The target is a DUSAM domain-containing protein from Archangiaceae.

Target sequence: MRALLRRTAPTAAINEAETEEALKSPEGAEALMGMVLSRFRESARRFLNSMYRMTSLRDSGDIEGACQQMCDVLAVEVVPRFRQAAEEQLKGLK

Starting nanobody, numbered sequentially along the chain: QVQLVESGGGLVQPGRSLRLSCAASGYIISDSLVAWYRQAPGKQRELVASIFIFDITDYADSVKGRFTISRDNGKNTVYLQMNSLKPEDTAVYYCNVPPFAYWGQGTQVTVSS

Predicted structure:
């Protein structure tokens, strides 16, 4: 549990200090896991909705609108995996 | 070349079930974000269900409790089990693996008496 949370928490944008504080107790470790899962679910939902809107705008010829969908993701997204995905989509829209 | 193939659609009566499949080739889906969308005639495409790392699932409110998304890593396939089907579930269903920005043909689901 502890080693998994130490590896996984940064991928959900949870810093080392928060991770080590949570790992001081079984209750803290459980709460940290819940936060990791909640962040992944929220980020995934955000990205999936923005991807659909982006592809719809792109296919209709509105490249600026498509780019804006990915920029809107980057304005709020902290999870590195989804930030990288949004950036890659922006590169592909050129 | 990554390919996603949707299948399992059909014409069914209200209250019946269908299981949709999204088979991937050229890409390993075991830790990927995979989503099902649907598009009814005259409507915008909407997100129906998704599955992600740690088998985190998410569902549209309109399908919660009736639809179940699952993954079989041995077959590199994601499923959408659709129970208690209603006429409003009639749509073409698409699967997608972000960041792969292309849509397949989809599979038609028609729920009609």
């Amino acid at each position: 549990m502890r080693a998994l949370l130490r590896r996984t928490a940064p991928t959900a944008a949870i810093n080392e200090a928060e991770t080590e504080e949570a790992l001081k107790s079984p209750e803290g470790a459980e709460a940290l896991m819940g936060m990791v899962l909640s962040r992944f679910r929220e980020s995934a939902r955000r990205f999936l909705n923005s991807m659909y809107r982006m592809t719809s705008l792109r296919d209709s010829g509105d490249i600026e609108g498509a780019c804006q969908q990915m920029c809107d993701v980057l304005a709020v997204e902290v999870v590195p995996r989804f930030r990288q995905a949004a950036e890659e989509q922006l590169k592909g829209l050129k | 070349q990554v390919q996603l193939v949707e299948s399992g659609g059909g014409l069914v009566q209200p209250g019946r079930s269908l299981r949709l499949s999204c088979a991937a080739s050229g890409y390993i889906i075991s830790d990927s974000l995979v989503a099902w969308y649907r598009q009814a005639p005259g409507k915008q495409r909407e997100l129906v269900a998704s599955i992600f790392i740690f088998d985190i699932t998410d569902y549209a409110d309109s399908v919660k409790g009736r639809f179940t998304i699952s993954r079989d890593n041995g077959k590199n396939t994601v499923y959408l089990q659709m129970n208690s089907l209603k006429p409003e579930d009639t749509a073409v269903y698409y699967c997608n693996v972000p960041p792969f920005a292309y849509w397949g043909q989809g599979t038609q689901v028609t729920v009609s008496s």

All structures and binding effects described here are computed predictions, not measurements.

Step 1 introduces F52I/I53V/A101Y. The binder's Phe52 and Ile53, in CDR2, rest on target Phe40, with Phe52 also reaching target Arg81 and Phe82; in CDR3, the Ala101 backbone hydrogen-bonds to target Arg58. The predicted effect on binding is strongly unfavorable. Tyr101 adds hydrogen bonds to target Gln89, but Ile52 retains only Phe82, so losing the ring at 52 may outweigh that gain.

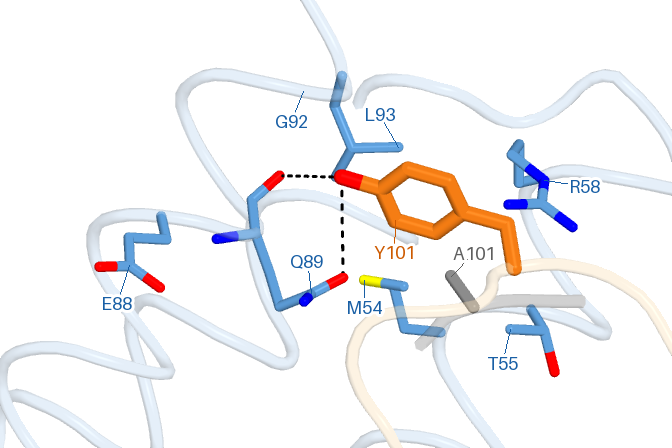
A101Y near target Arg58, Gln89 and Gly92, with the old side chain gray, the new one orange and target residues blue. Throughout, dashed lines are the polar contacts of just the one model drawn; a bond that most other predictions lack is treated as absent in the text.

Step 2 applies S32W/P98L/P99S to the starting design. CDR1 Ser32 grazes target Arg81, while in CDR3 Pro98 lies against target Phe47 and Leu48 and the Pro99 backbone bonds to target Gln89. Predicted affinity drops sharply. Trp32 and Leu98 both press on Arg81, which loses its contact with binder Phe52, suggesting crowding.

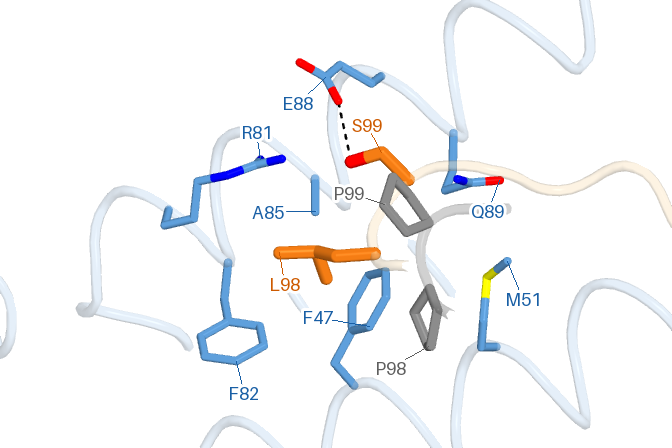
P98L/P99S with target Phe47, Arg81, Phe82 and Glu88.

Step 3 makes S32A/I53V/P98G/P99E, revisiting binder positions that face target Arg81, Phe40, the Phe47 and Leu48 pair, and Gln89, respectively. Set against the starting design, this variant is predicted to be a stronger binder, and it becomes the best design so far. Glu99 lies against target Phe82, and both it and binder Asp31 form salt bridges with Arg81. Charge pairing plausibly outweighs the lost packing at 98 and two lost backbone hydrogen bonds, although no substitution is tested alone.

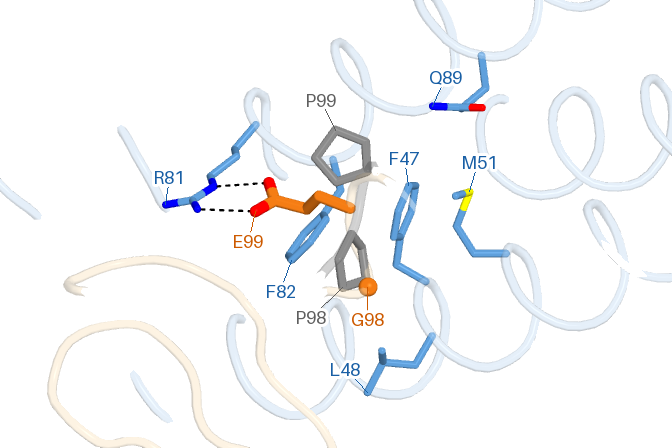
P98G/P99E with target Phe47, Leu48, Arg81 and Phe82.

Step 4 tests F52V/D58Q/G98I. Binder Phe52 contacts target Phe40, Ala44, Arg81 and Phe82, Asp58 pairs with target Arg45, and Gly98 skims target Phe47, Leu48 and Met51. The binder bearing these substitutions is predicted to engage far less tightly than the best design so far. No reliable pose emerges, so a cost from removing the ring and salt bridge is conjecture.

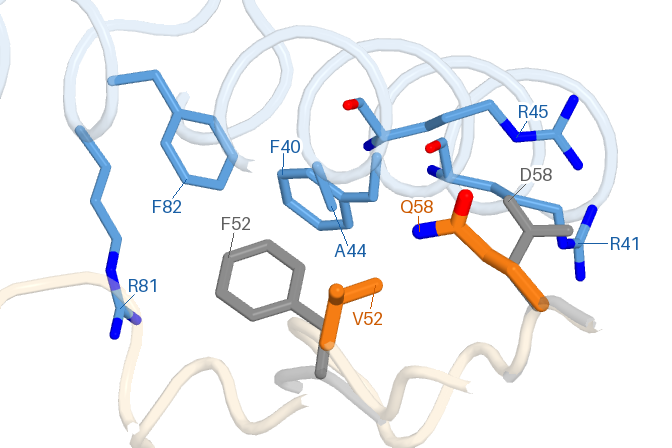
F52V/D58Q laid onto the earlier pose, beside target Phe40, Arg45 and Phe82.

Step 5 introduces L33Y/F54N/D58S/Y59S. CDR1 Leu33 sits against target Ala44, Leu48 and Phe82. In CDR2, Phe54 touches target Thr8 and Phe40, Asp58 pairs with target Arg45, and Tyr59 brushes that arginine. The computed effect is highly unfavorable for binding. The binder shifts: Tyr33 reaches Phe40 and Asn54 bonds to Thr8, but the Arg45 salt bridge and several contacts with Leu48 disappear. Tyrosine may be too large for the leucine's site.

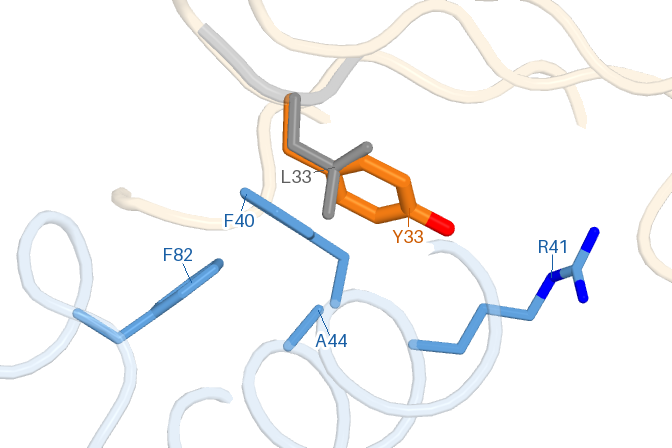
L33Y with target Phe40, Arg41, Ala44 and Phe82, the old binder laid onto the new pose.

Step 6 makes D31P/E99Y/F100W. Binder Asp31 and Glu99 pair with target Arg81, while Phe100 only grazes target Met51 and Gln89. Predicted affinity goes down. Pro31 has no stable contact, and Tyr99 lies against Arg81 without balancing its charge. Hydrogen bonds gained elsewhere apparently cannot replace the two salt bridges.

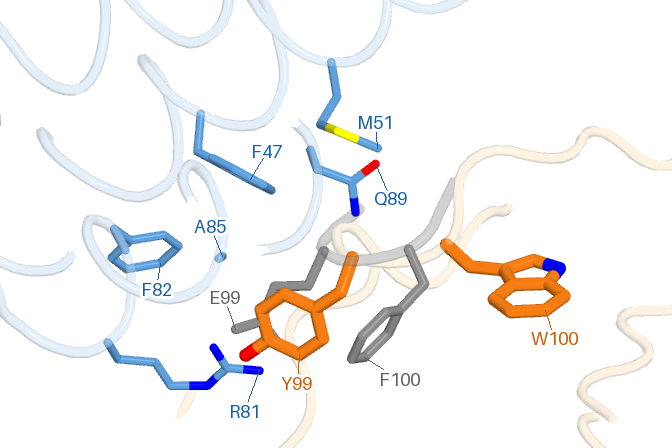
E99Y/F100W with target Met51, Arg81 and Gln89.

Step 7 tests T57F/G98L. The binder's Thr57 backbone bonds to target Arg41, and Gly98 lies near target Phe47, Leu48 and Met51. Compared with the best design so far, the variant is a much weaker binder in the prediction. Leu98 now packs against all three, but Phe57 loses the hydrogen bond and binder Ala35 leaves Leu48. The added bulk may disturb the fit nearby.

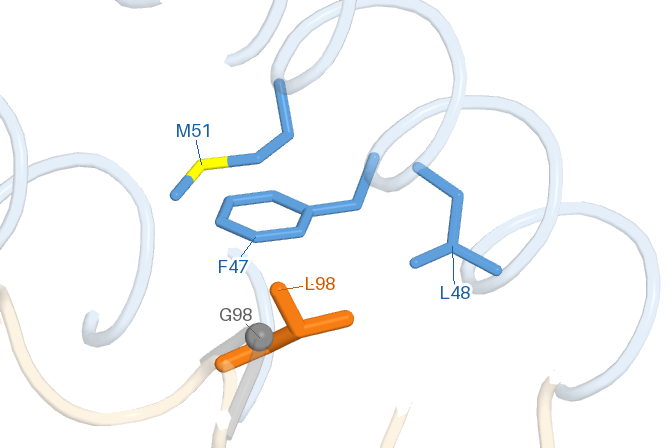
G98L with target Phe47, Leu48 and Met51, the old binder laid onto the new pose.

Step 8 combines L33F/F54Y/D58G/G98L. Binder Leu33 and Gly98 border target Leu48, Phe54 rests on target Phe40, and Asp58 bridges to target Arg45. This binder is expected to hold the target far less tightly than the best design so far. It cannot be placed with confidence, so contacts offer no explanation, though enlarging 33 and removing the acid at 58 echoes step 5.

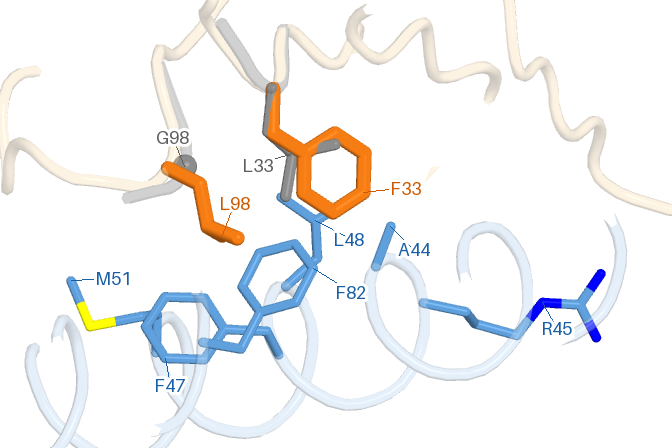
L33F/G98L laid onto the earlier pose, beside target Phe47, Leu48 and Phe82.

Step 9 introduces D31Y/L33H/F52V. Binder Asp31 pairs with target Arg81, and Leu33 and Phe52 share target Ala44 and Phe82. The modelled effect on binding is very unfavorable. The pose is uncertain, but losing a charge while making one hydrophobic residue polar and another smaller could undermine this whole patch.

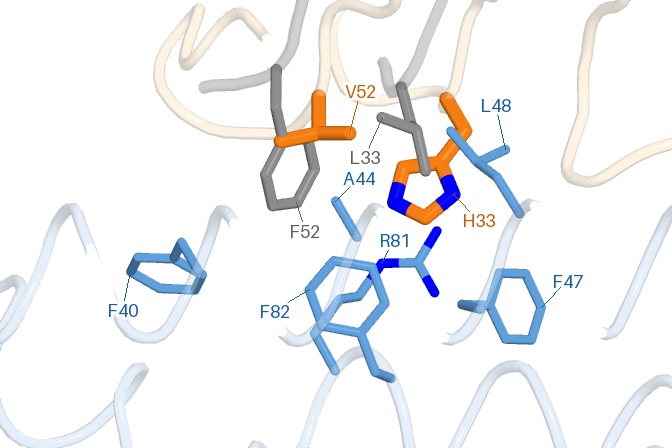
L33H/F52V with target Phe40, Ala44, Leu48 and Phe82.

Step 10 makes S50R/V53Y in CDR2, where Ser50 lightly touches target Leu48 and Val53 rests on target Phe40. Computed affinity falls steeply. No dependable pose is found; possibly there is too little room for one or both larger side chains.

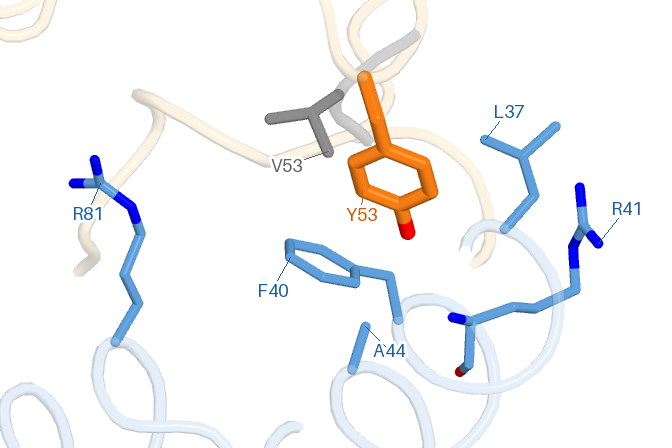
V53Y with target Leu37, Phe40 and Arg41.

Step 11 tests L33F/V53Q/G98N. Binder Leu33 contacts target Ala44, Leu48 and Phe82, Val53 meets target Phe40, and Gly98 skims target Phe47. Set against the best design so far, the variant is predicted to be a weaker binder. The pose moves, with Phe33 reaching Phe40, Gln53 meeting target Thr11, and Asn98 settling on Ala44 and Phe82. Binder Asp31 loses its salt bridge. As in step 5, a ring at 33 may displace the binder.

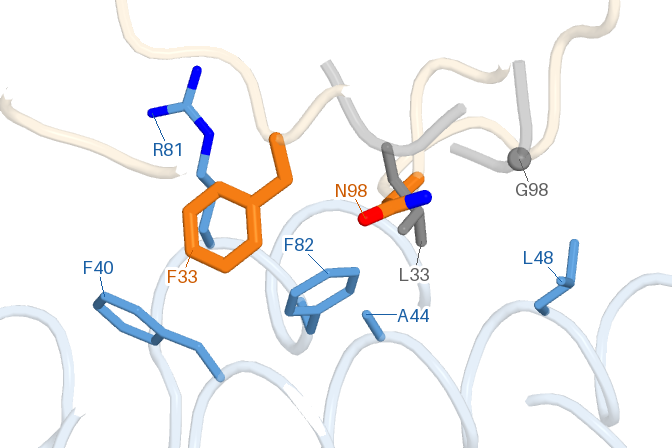
L33F/G98N with target Phe40, Ala44, Arg81 and Phe82.

Step 12 introduces L33F/I56E. Binder Leu33 occupies the same hydrophobic site, and CDR2 Ile56 lies across target Leu37, Phe40 and Arg41. The resulting binder is predicted to engage much less tightly than the best design so far. Without a trustworthy pose, bulk at 33 and a charge on a largely nonpolar surface both remain possible causes.

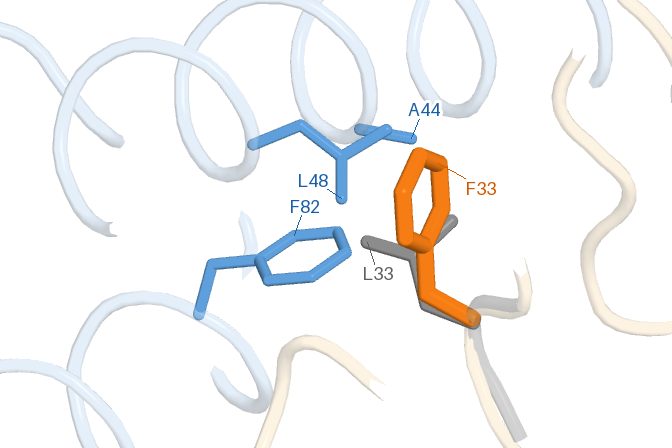
L33F laid onto the earlier pose, beside target Ala44, Leu48 and Phe82.

Step 13 makes F54L/F100E. Binder Phe54 touches target Thr8 and Phe40, and Phe100 brushes target Met51 and Gln89. The predicted effect is favorable for binding, and both substitutions are carried forward. Leu54 keeps Phe40 and exchanges Thr8 for target Leu37, plausibly a better hydrophobic match. Glu100 remains marginal to the interface, so contacts do not explain any contribution it makes.

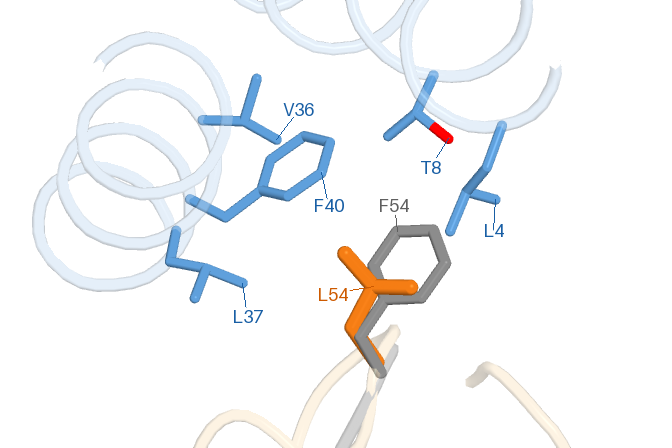
F54L with target Thr8, Leu37 and Phe40.

Step 14 tests D31I/G98I. Binder Asp31 holds target Arg81 through both backbone and side chain, while Gly98 makes only glancing contact around target Phe47. Predicted affinity decreases. Ile31 keeps just the backbone bond, and Ile98 packs against target Phe47, Phe82 and Ala85 as binder Glu99 leaves Phe82. The new packing seems not to repay these losses.

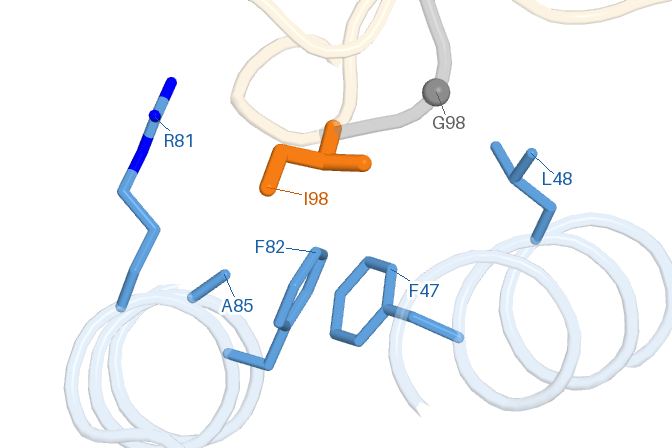
G98I with target Phe47, Phe82 and Ala85.

Step 15 introduces N96V/E99F in CDR3. Asn96 grazes target Leu48, and Glu99 lies along target Phe47 and Phe82 while pairing with target Arg81. Relative to the best design so far, the variant is computed to be a weaker binder. Val96 makes little contact and Phe99 preserves the packing, but the salt bridges from binder positions 99 and 31 both vanish. As in step 6, a ring appears to be a poor exchange for the charge.

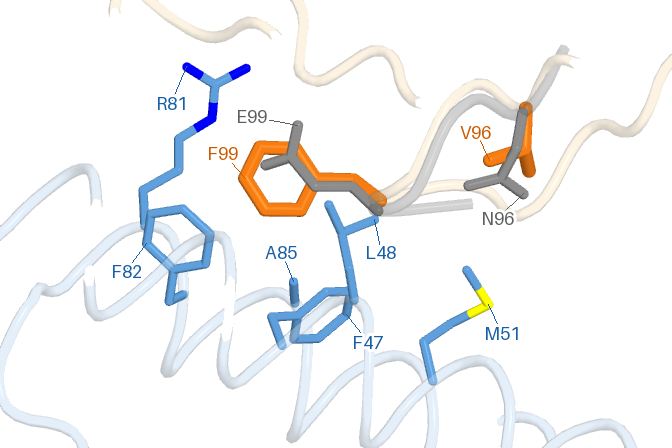
N96V/E99F with target Phe47, Met51, Arg81 and Phe82.

Step 16 makes V53P/I56V/E100Q. Binder Val53 touches target Phe40, Ile56 spans target Leu37, Phe40 and Arg41, and Glu100 skims target Met51 and Gln89. The binder bearing these substitutions is predicted to engage more tightly than the best design so far, and all three are kept. Val56 retains the same partners, while Pro53 and Gln100 make only slight contact. The contacts do not explain the gain, though proline may stiffen CDR2.

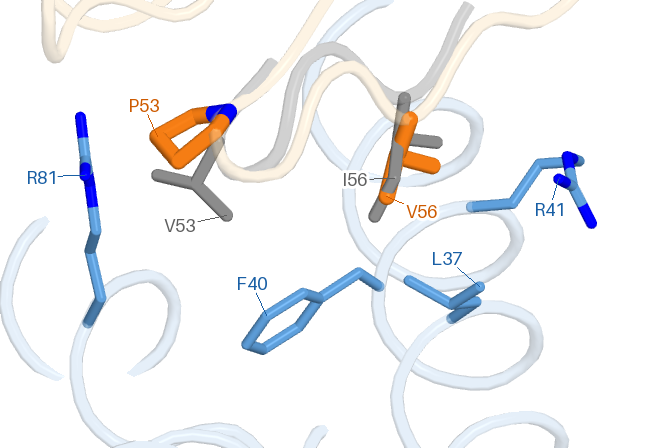
V53P/I56V with target Leu37, Phe40, Arg41 and Arg81.

The best design overall comes from step 16. It carries S32A/I53P/F54L/I56V/P98G/P99E/F100Q and is predicted to bind far better than the starting nanobody.

Final sequence: QVQLVESGGGLVQPGRSLRLSCAASGYIISDALVAWYRQAPGKQRELVASIFPLDVTDYADSVKGRFTISRDNGKNTVYLQMNSLKPEDTAVYYCNVGEQAYWGQGTQVTVSS

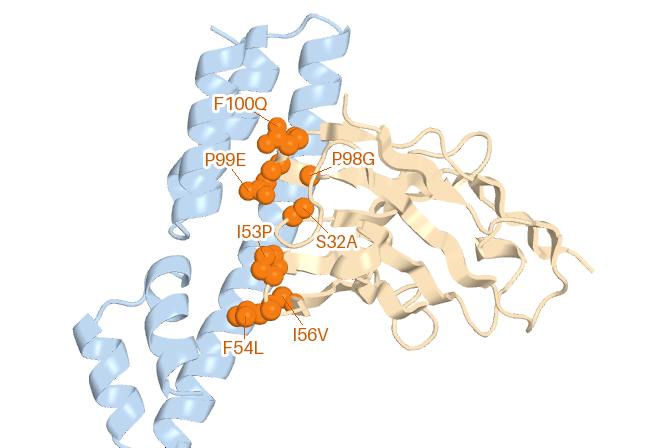
The final complex, with the target pale blue, the binder pale orange and side chains that differ from the start as orange spheres.

The predictions favor a binder that covers the hydrophobic face of the target's helices and meets its arginines with acids. Binder Asp31 and Glu99 pair with target Arg81, Asp58 pairs with target Arg45, and the Thr57 backbone bonds to target Arg41. For packing, they favor an aromatic residue at binder position 52 against target Phe40 and Phe82, leucine at 33 against target Ala44, Leu48 and Phe82, and aliphatic residues at 54 and 56 against target Leu37 and Phe40. Binder Ala35 and framework Leu47 cover target Leu48, while framework Arg45 and Trp103 rest on target Tyr52.

The predictions disfavor variants that remove the acids, put a ring at binder position 33, shrink 52, add charge at 56 or replace Gly98 with a larger residue, even when new contacts appear. Because every step changes several residues, these preferences are inferred from combinations rather than from single substitutions.